Engineer: The target is a Pseudomonadota acetate kinase: MPTLEPSRAEARVIVAHLGNGASLCALQNGRSIATTMGFSPLDGLVMGTRCGSIVPGVVLYLMNHYGMDAPALEQLLYHESGLLGVSGISGDMRTLLASDNPQAQEAIELFVYRIGCEIGSLAAALGGLDALIFTGGIGEHSALIRAKICHQAAWLGLELDESANQATAICISTAGSKIATWVVPSNENLMIARHTLRQLTVANVRM

The starting binder is: MEKVDVRIRLEKDEDGRLVVKVDVRDDDGNSATLESKVRNYRQIQALAALRNIIRKNGDLEEVADLLEFLFR

Backbone model:
């Protein structure tokens, strides 16, 4: 079992819950510091049917040039956007992953791109990154999606163990990786993230 | 009913910068193409939201205007 080099009590962790959409949470010393989940369903990352964060001028453009009222905008932004809007096929990532349609690949690339950007943003909020945890149905079961995201995080020092990732090992980073990378079942993600932080903190004695 | 086919691709240019390519084609063989550097990820999320409006519009000049607004 690869033992994470324990860090100080302030280990910096991102938990990426990947289901039909994405929700990322930055933790330091077991406490949530920042998250992509806001109170508004129209903010944050791309979701199955919801737009996520967009340029506010788009709303005004649609009102002024297409005459859209609030109900029409709500229908568009809540129900016809996101992965469904890009793919034209589905808001369900499992359906997109199974599809040979090029538009499904376009939606997958958007999904991966946005998660990679948000990892960078949360790492900045944390002042760096010590661990990345994948959970949720897609996070747990898609080696492909995990690999794409890890490759985008390589600049942070994440080094993916491709064989471990394909086998869905608990730890999918190499021994040389600066970012310990884990795969955790979704129904225990918070408890396991806190346990992981404690293991990093207690065992991180580099004298 | 959909009046146009929309393809959205994210690629990197020679300098490693993110570029979006949008191809819109109607049933008569007319097309509009946008290629633009991405300055803000919100542009990409907005494009995803607008795809259904673009698909139903059928007026490629209006679609071009919308795309130019988004990526201006």
């Amino acid at each position: 079992m690869p033992t994470l080099e324990p860090s100080r009590a302030e280990a910096r962790v991102i938990v990426a819950h990947l289901g039909n959409g994405a929700s990322l949470c930055a933790l330091q010393n077991g406490r949530s510091i920042a998250t992509t989940m806001g109170f508004s369903p129209l903010d944050g990352l791309v979701m199955g049917t919801r737009c996520g964060s967009i340029v506010p001028g788009v709303v005004l453009y649609l009102m002024n040039h297409y005459g859209m009222d609030a109900p029409a905008l709500e229908q568009l932004l809540y129900h016809e956007s996101g992965l469904l809007g890009v793919s034209g096929i589905s808001g369900d990532m499992r359906t997109l992953l199974a599809s040979d349609n090029p538009q499904a690949q376009e939606a997958i690339e958007l999904f991966v791109y946005r998660i990679g950007c948000e990892i960078g943003s949360l790492a900045a909020a944390l002042g760096g990154l010590d661990a990345l945890i994948f959970t949720g149905g897609i996070g747990e079961h898609s080696a492909l999606i995990r690999a794409k995201i890890c490759h985008q995080a390589a600049w942070l020092g994440l080094e993916l163990d491709e064989s471990a990732n394909q086998a869905t090992a608990i730890c999918i980073s190499t021994a040389g990786s600066k970012i310990a990378t884990w795969v955790v079942p979704s129904n225990e993600n918070l408890m396991i993230a806190r346990h992981t932080l404690r293991q990093l903190t207690v065992a991180n004695v580099r004298m | 009913m959909e009046k146009v086919d929309v393809r959205i691709r994210l690629e990197k240019d020679e300098d490693g910068r993110l570029v979006v390519k949008v191809d819109v084609r109607d049933d008569d063989g007319n097309s509009a193409t946008l290629e633009s550097k991405v300055r803000n990820y919100r542009q990409i999320q907005a494009l995803a939201a607008l795809r259904n409006i673009i698909r139903k519009n059928g007026d490629l000049e209006e679609v071009a205007d919308l795309l130019e607004f988004l990526f201006r």

Analyst: All structures and binding effects here come from computational prediction, not laboratory measurement.

Engineer: What does Arg55Ser + Leu66Ile do in the binder's two helices?

Analyst: Predicted binding is essentially unchanged, so the parent sequence stays. Ile66 rests against the target's Tyr61 as leucine does, and Ser55 gives up only a glancing contact with the target's Gly88.

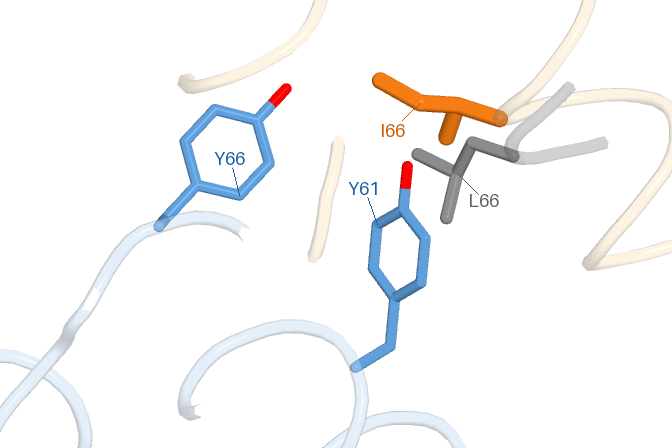
Leu66Ile beside target Tyr61 and Tyr66, with the old side chain gray, the new one orange and target residues blue. Dashes in these pictures mark polar contacts in a single prediction; some don't hold up in repeat predictions, and the text doesn't count them.

Engineer: And Tyr41Pro + Gln45Asn, in the first helix?

Analyst: This variant is predicted to bind better and becomes the parent sequence. Pro41 keeps tyrosine's contact with the target's Arg114, adding a backbone hydrogen bond there and contact with Cys117. Asn45 retains glutamine's hydrogen bonds to target Gly44, Ser53 and Arg114, and also bonds to Cys51's backbone. The shorter amide may suit this loop, though either substitution could be responsible.

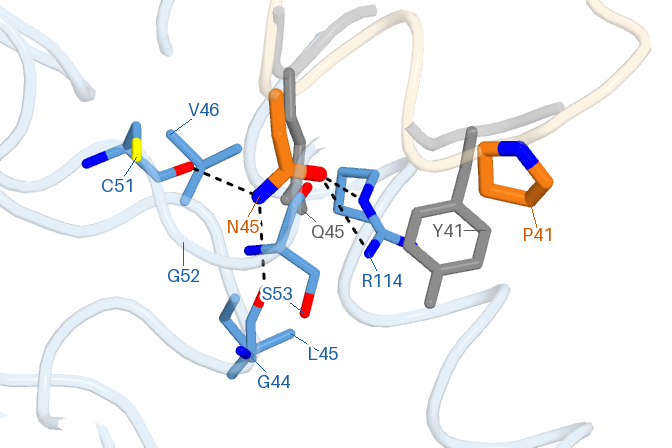
Tyr41Pro + Gln45Asn with target Gly44, Cys51, Ser53 and Arg114.

Engineer: What about Ala49Glu + Glu62Asp, one in each helix?

Analyst: The predicted effect is strongly negative, and the model cannot place the binder reliably. In the parent sequence, Ala49 grazes target Leu76, Leu77 and Ser81, while Glu62 brushes target Tyr66. A larger, charged residue may fit poorly beside those leucines, but Asp62 could contribute.

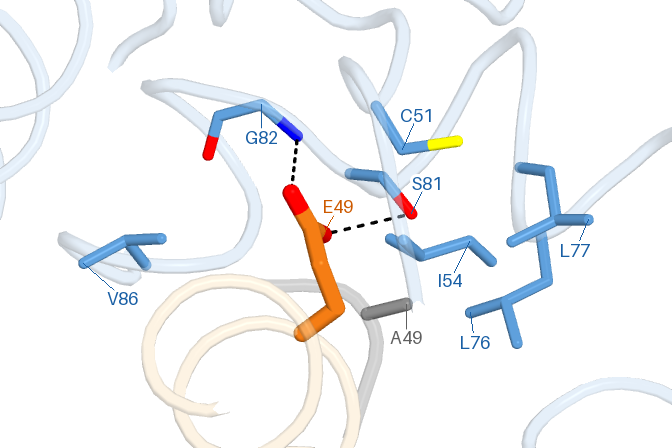
Ala49Glu near target Leu76, Leu77 and Ser81.

Engineer: How does Ile8Leu + Leu18Tyr fare, on the first and second strands?

Analyst: It performs about equally in silico and is not kept. Leu8 preserves the backbone hydrogen bond to target Glu106 and also leans against it. Tyr18 still meets target Tyr113 and adds a hydrogen bond to Gln152. Extra contacts need not bring a gain.

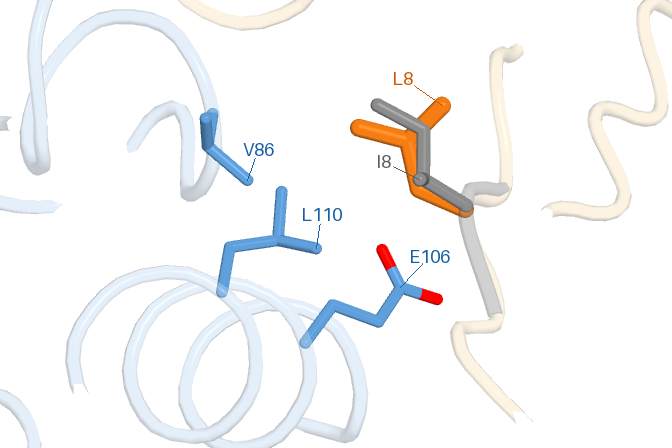
Ile8Leu with target Val86, Glu106 and Leu110.

Engineer: And Asn45Leu + Phe69Val, in the helices?

Analyst: By the model, it is far less likely to bind, and no dependable complex emerges. Leucine's side chain cannot make Asn45's hydrogen bonds, and valine offers less surface than Phe69 lays across target Gly57, Val58 and Tyr61. Either loss could matter.

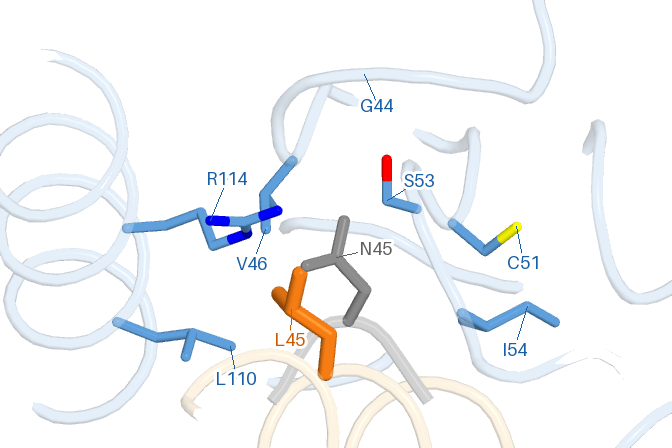
Asn45Leu among target Gly44, Cys51, Ser53 and Arg114.

Engineer: What happens with Ala48Ile, in the first helix?

Analyst: It underperforms in silico. Alanine sits against target Gly82, and isoleucine also reaches Val46, Val86 and Leu110. However, the binder loses the hydrogen bonds from Pro41 to target Arg114 and from Asn45 to target Gly44. The added bulk probably nudges the helix out of position.

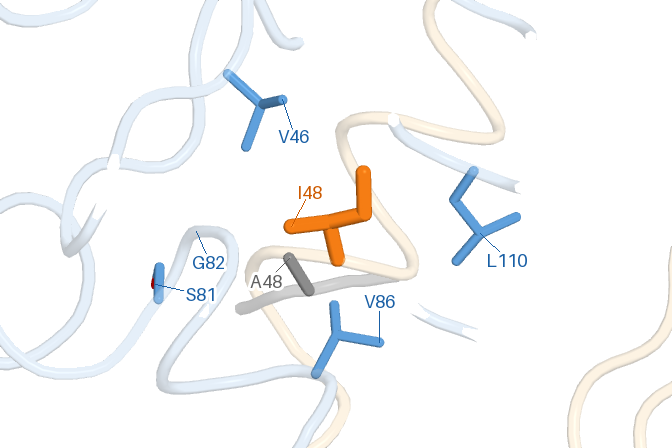
Ala48Ile with target Val46, Gly82, Val86 and Leu110.

Engineer: And Ile44Asn, one turn earlier?

Analyst: It is predicted to bind much worse, with no trustworthy docked structure. Ile44 nestles against the target's Leu110, Tyr113 and Arg114. A polar amide is presumably a poor replacement on that largely nonpolar surface.

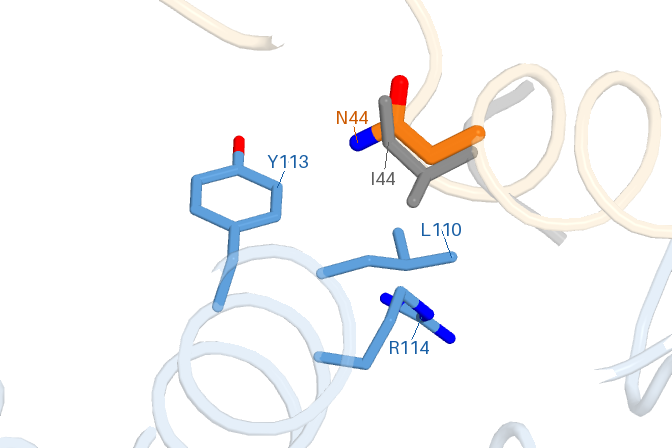
Ile44Asn facing target Leu110, Tyr113 and Arg114.

Engineer: What about Arg42Ser + Asn45Ile, in the same helix?

Analyst: The predicted effect is sharply negative, leaving the binder's placement uncertain. Serine shortens the side chain that lies on target Ser53, and isoleucine removes Asn45's hydrogen-bonding amide. This echoes the Leu45 variant and suggests position 45 needs polarity, although both variants carry a second substitution.

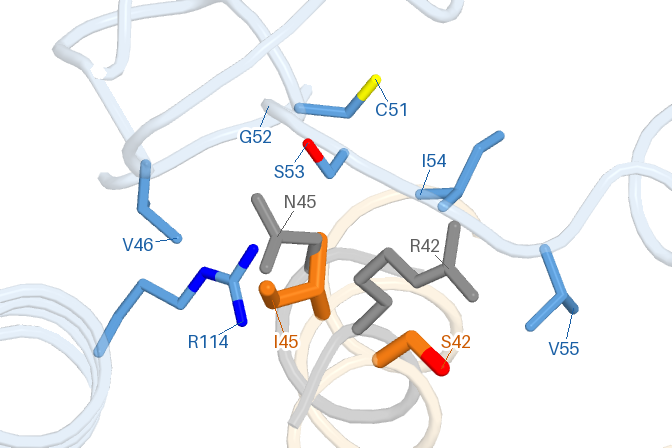
Arg42Ser + Asn45Ile near target Cys51, Ser53, Ile54 and Arg114.

Engineer: How about Ala46Leu, also in that helix?

Analyst: The model makes it less likely to bind. Leucine extends alanine's contact with target Ile54 to Val58, but the binder's Pro41 loses its hold on target Arg114, and its Val38 leaves target Tyr113. As at position 48, bulk seems to disturb contacts farther along.

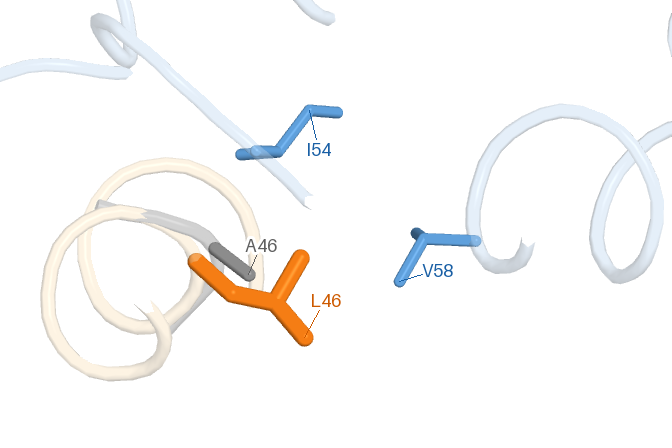
Ala46Leu beside target Ile54 and Val58.

Engineer: And Val38Ile + Arg51His, in a loop and the first helix?

Analyst: This variant outperforms the parent sequence in silico and replaces it. Ile38 touches target Tyr113, as valine does. His51 gives up arginine's hydrogen bond to target Gln103 but bonds to the backbone of Gly85 as well as Val86. The binder's Arg55 also bonds to Gly85. Better pairing with this backbone may help, though neither substitution is isolated.

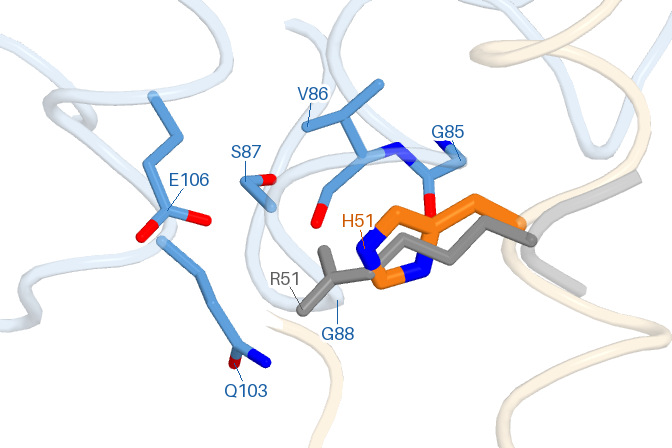
Arg51His with target Gly85, Val86 and Gln103.

Engineer: What does Leu10Lys + Phe69Leu do, in the first strand and second helix?

Analyst: It is predicted to bind far worse. Lys10 forms a salt bridge with target Glu109 and still touches Tyr113, but loses leucine's contact with Leu110. Leu69 keeps only Tyr61 of phenylalanine's target partners, abandoning Gly57 and Val58. The salt bridge apparently cannot repay the lost nonpolar packing.

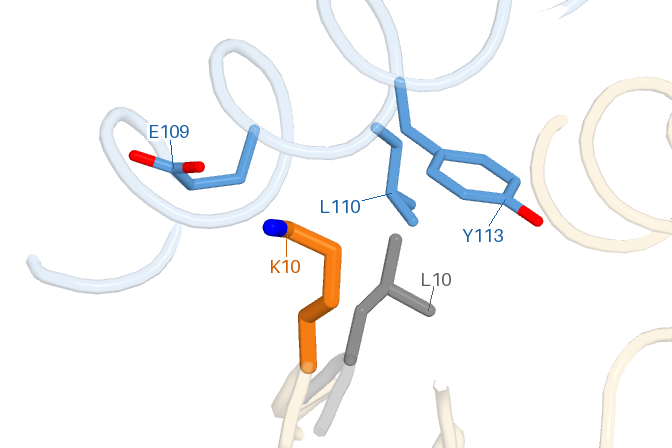
Leu10Lys near target Glu109, Leu110 and Tyr113.

Engineer: And Ala46Ser, in the first helix?

Analyst: The predicted effect is positive, and it joins the parent sequence. Serine keeps the contact with target Ile54, and its hydroxyl allows a hydrogen bond to Val55's backbone. Unlike leucine, it adds an interaction with little bulk, which likely explains the gain.

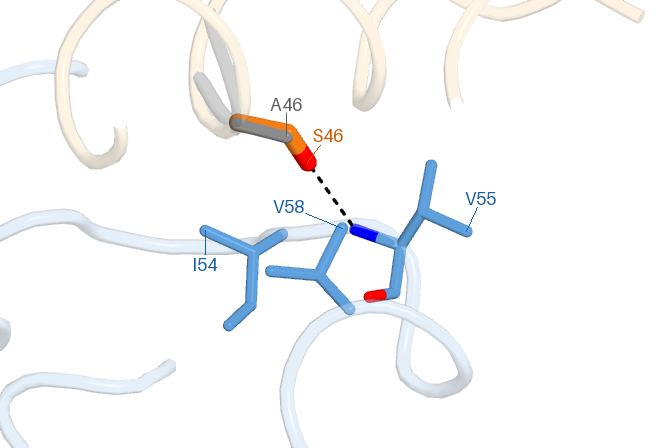
Ala46Ser with target Ile54, Val55 and Val58.

Engineer: What about Asn45Thr + His51Lys, along that helix?

Analyst: It is less likely to bind, by the model. Thr45 hydrogen-bonds to target Ser53 and Arg114 but misses asparagine's bonds to Gly44 and Cys51. Lys51 gains a salt bridge with target Glu106 and a bond to Gln103, while losing Gly85. The lost backbone bonds may outweigh these additions.

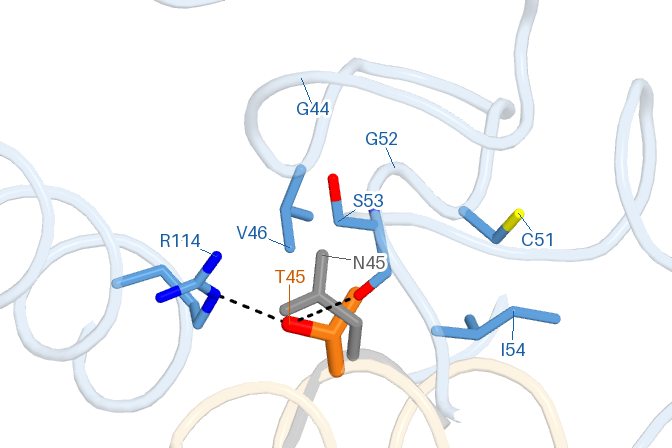
Asn45Thr among target Gly44, Cys51, Ser53 and Arg114.

Engineer: And Lys37Pro, on the third strand?

Analyst: It is predicted to bind better and is carried forward. Neither residue makes lasting contact with the target, so contacts do not explain this. Proline might stiffen the binder's backbone.

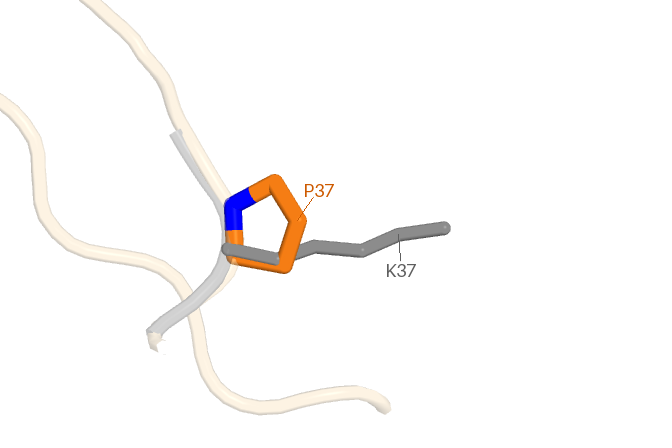
Lys37Pro, with no target residue close enough to be drawn.

Engineer: How does Ile8Val + Leu18Asp fare, on the first two strands?

Analyst: It outperforms in silico and becomes the parent sequence. Val8 loses isoleucine's contact with target Leu110 but keeps the backbone bond to Glu106. Asp18 still touches target Tyr113 and now hydrogen-bonds to it, while the binder's His51 loses its bonds to target Gly85 and Val86. The new tyrosine bond may help, but the two substitutions cannot be separated.

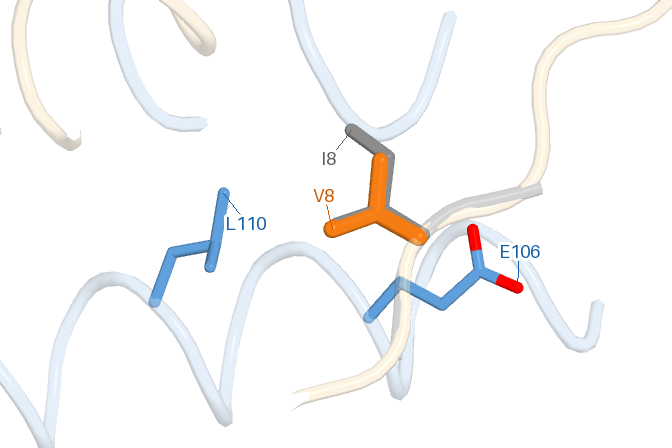
Ile8Val with target Glu106 and Leu110.

Engineer: Where does that leave the binder?

Analyst: This variant is the best overall, predicted to bind far better than the start, with a confidently modelled interface. It carries Ile8Val + Leu18Asp + Lys37Pro + Val38Ile + Tyr41Pro + Gln45Asn + Ala46Ser + Arg51His.

Its sequence is: MEKVDVRVRLEKDEDGRDVVKVDVRDDDGNSATLESPIRNPRQINSLAALHNIIRKNGDLEEVADLLEFLFR

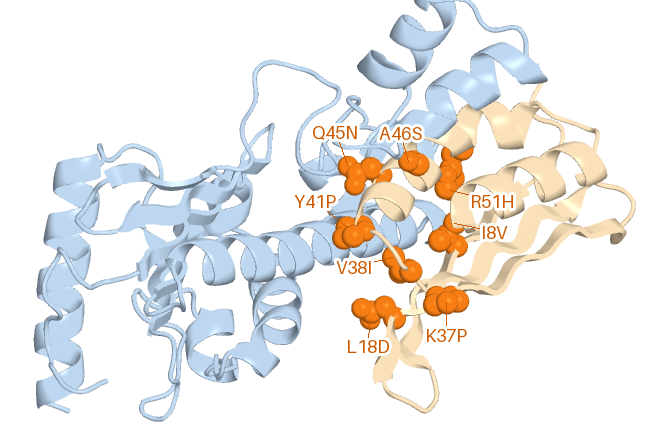
The final complex, with the target pale blue, the binder pale orange and side chains differing from the start as orange spheres.

Engineer: What does this target want from a binder?

Analyst: The predictions favor a first helix with hydrophobic Ile44 against target Leu110 and Tyr113, Asn45 bonding to the target's Gly44 and Cys51 backbone and Arg114, and a small hydroxyl at 46 reaching target Val55. Position 48 does better small, and possibly 49 too.

Around that core, the binder's first strand makes backbone bonds to target Gln103 and Glu106. Paired substitutions support nonpolar Leu10 on target Leu110, aromatic Phe69 across target Gly57, Val58 and Tyr61, and binder Pro41, His51 and Asp18 beside target Arg114, Val86 and Tyr113, respectively.

The predictions discourage bulk at binder positions 46 and 48, an amide at 44 and, less certainly, nonpolar side chains at 45 or salt bridges gained at the expense of packing and backbone bonds.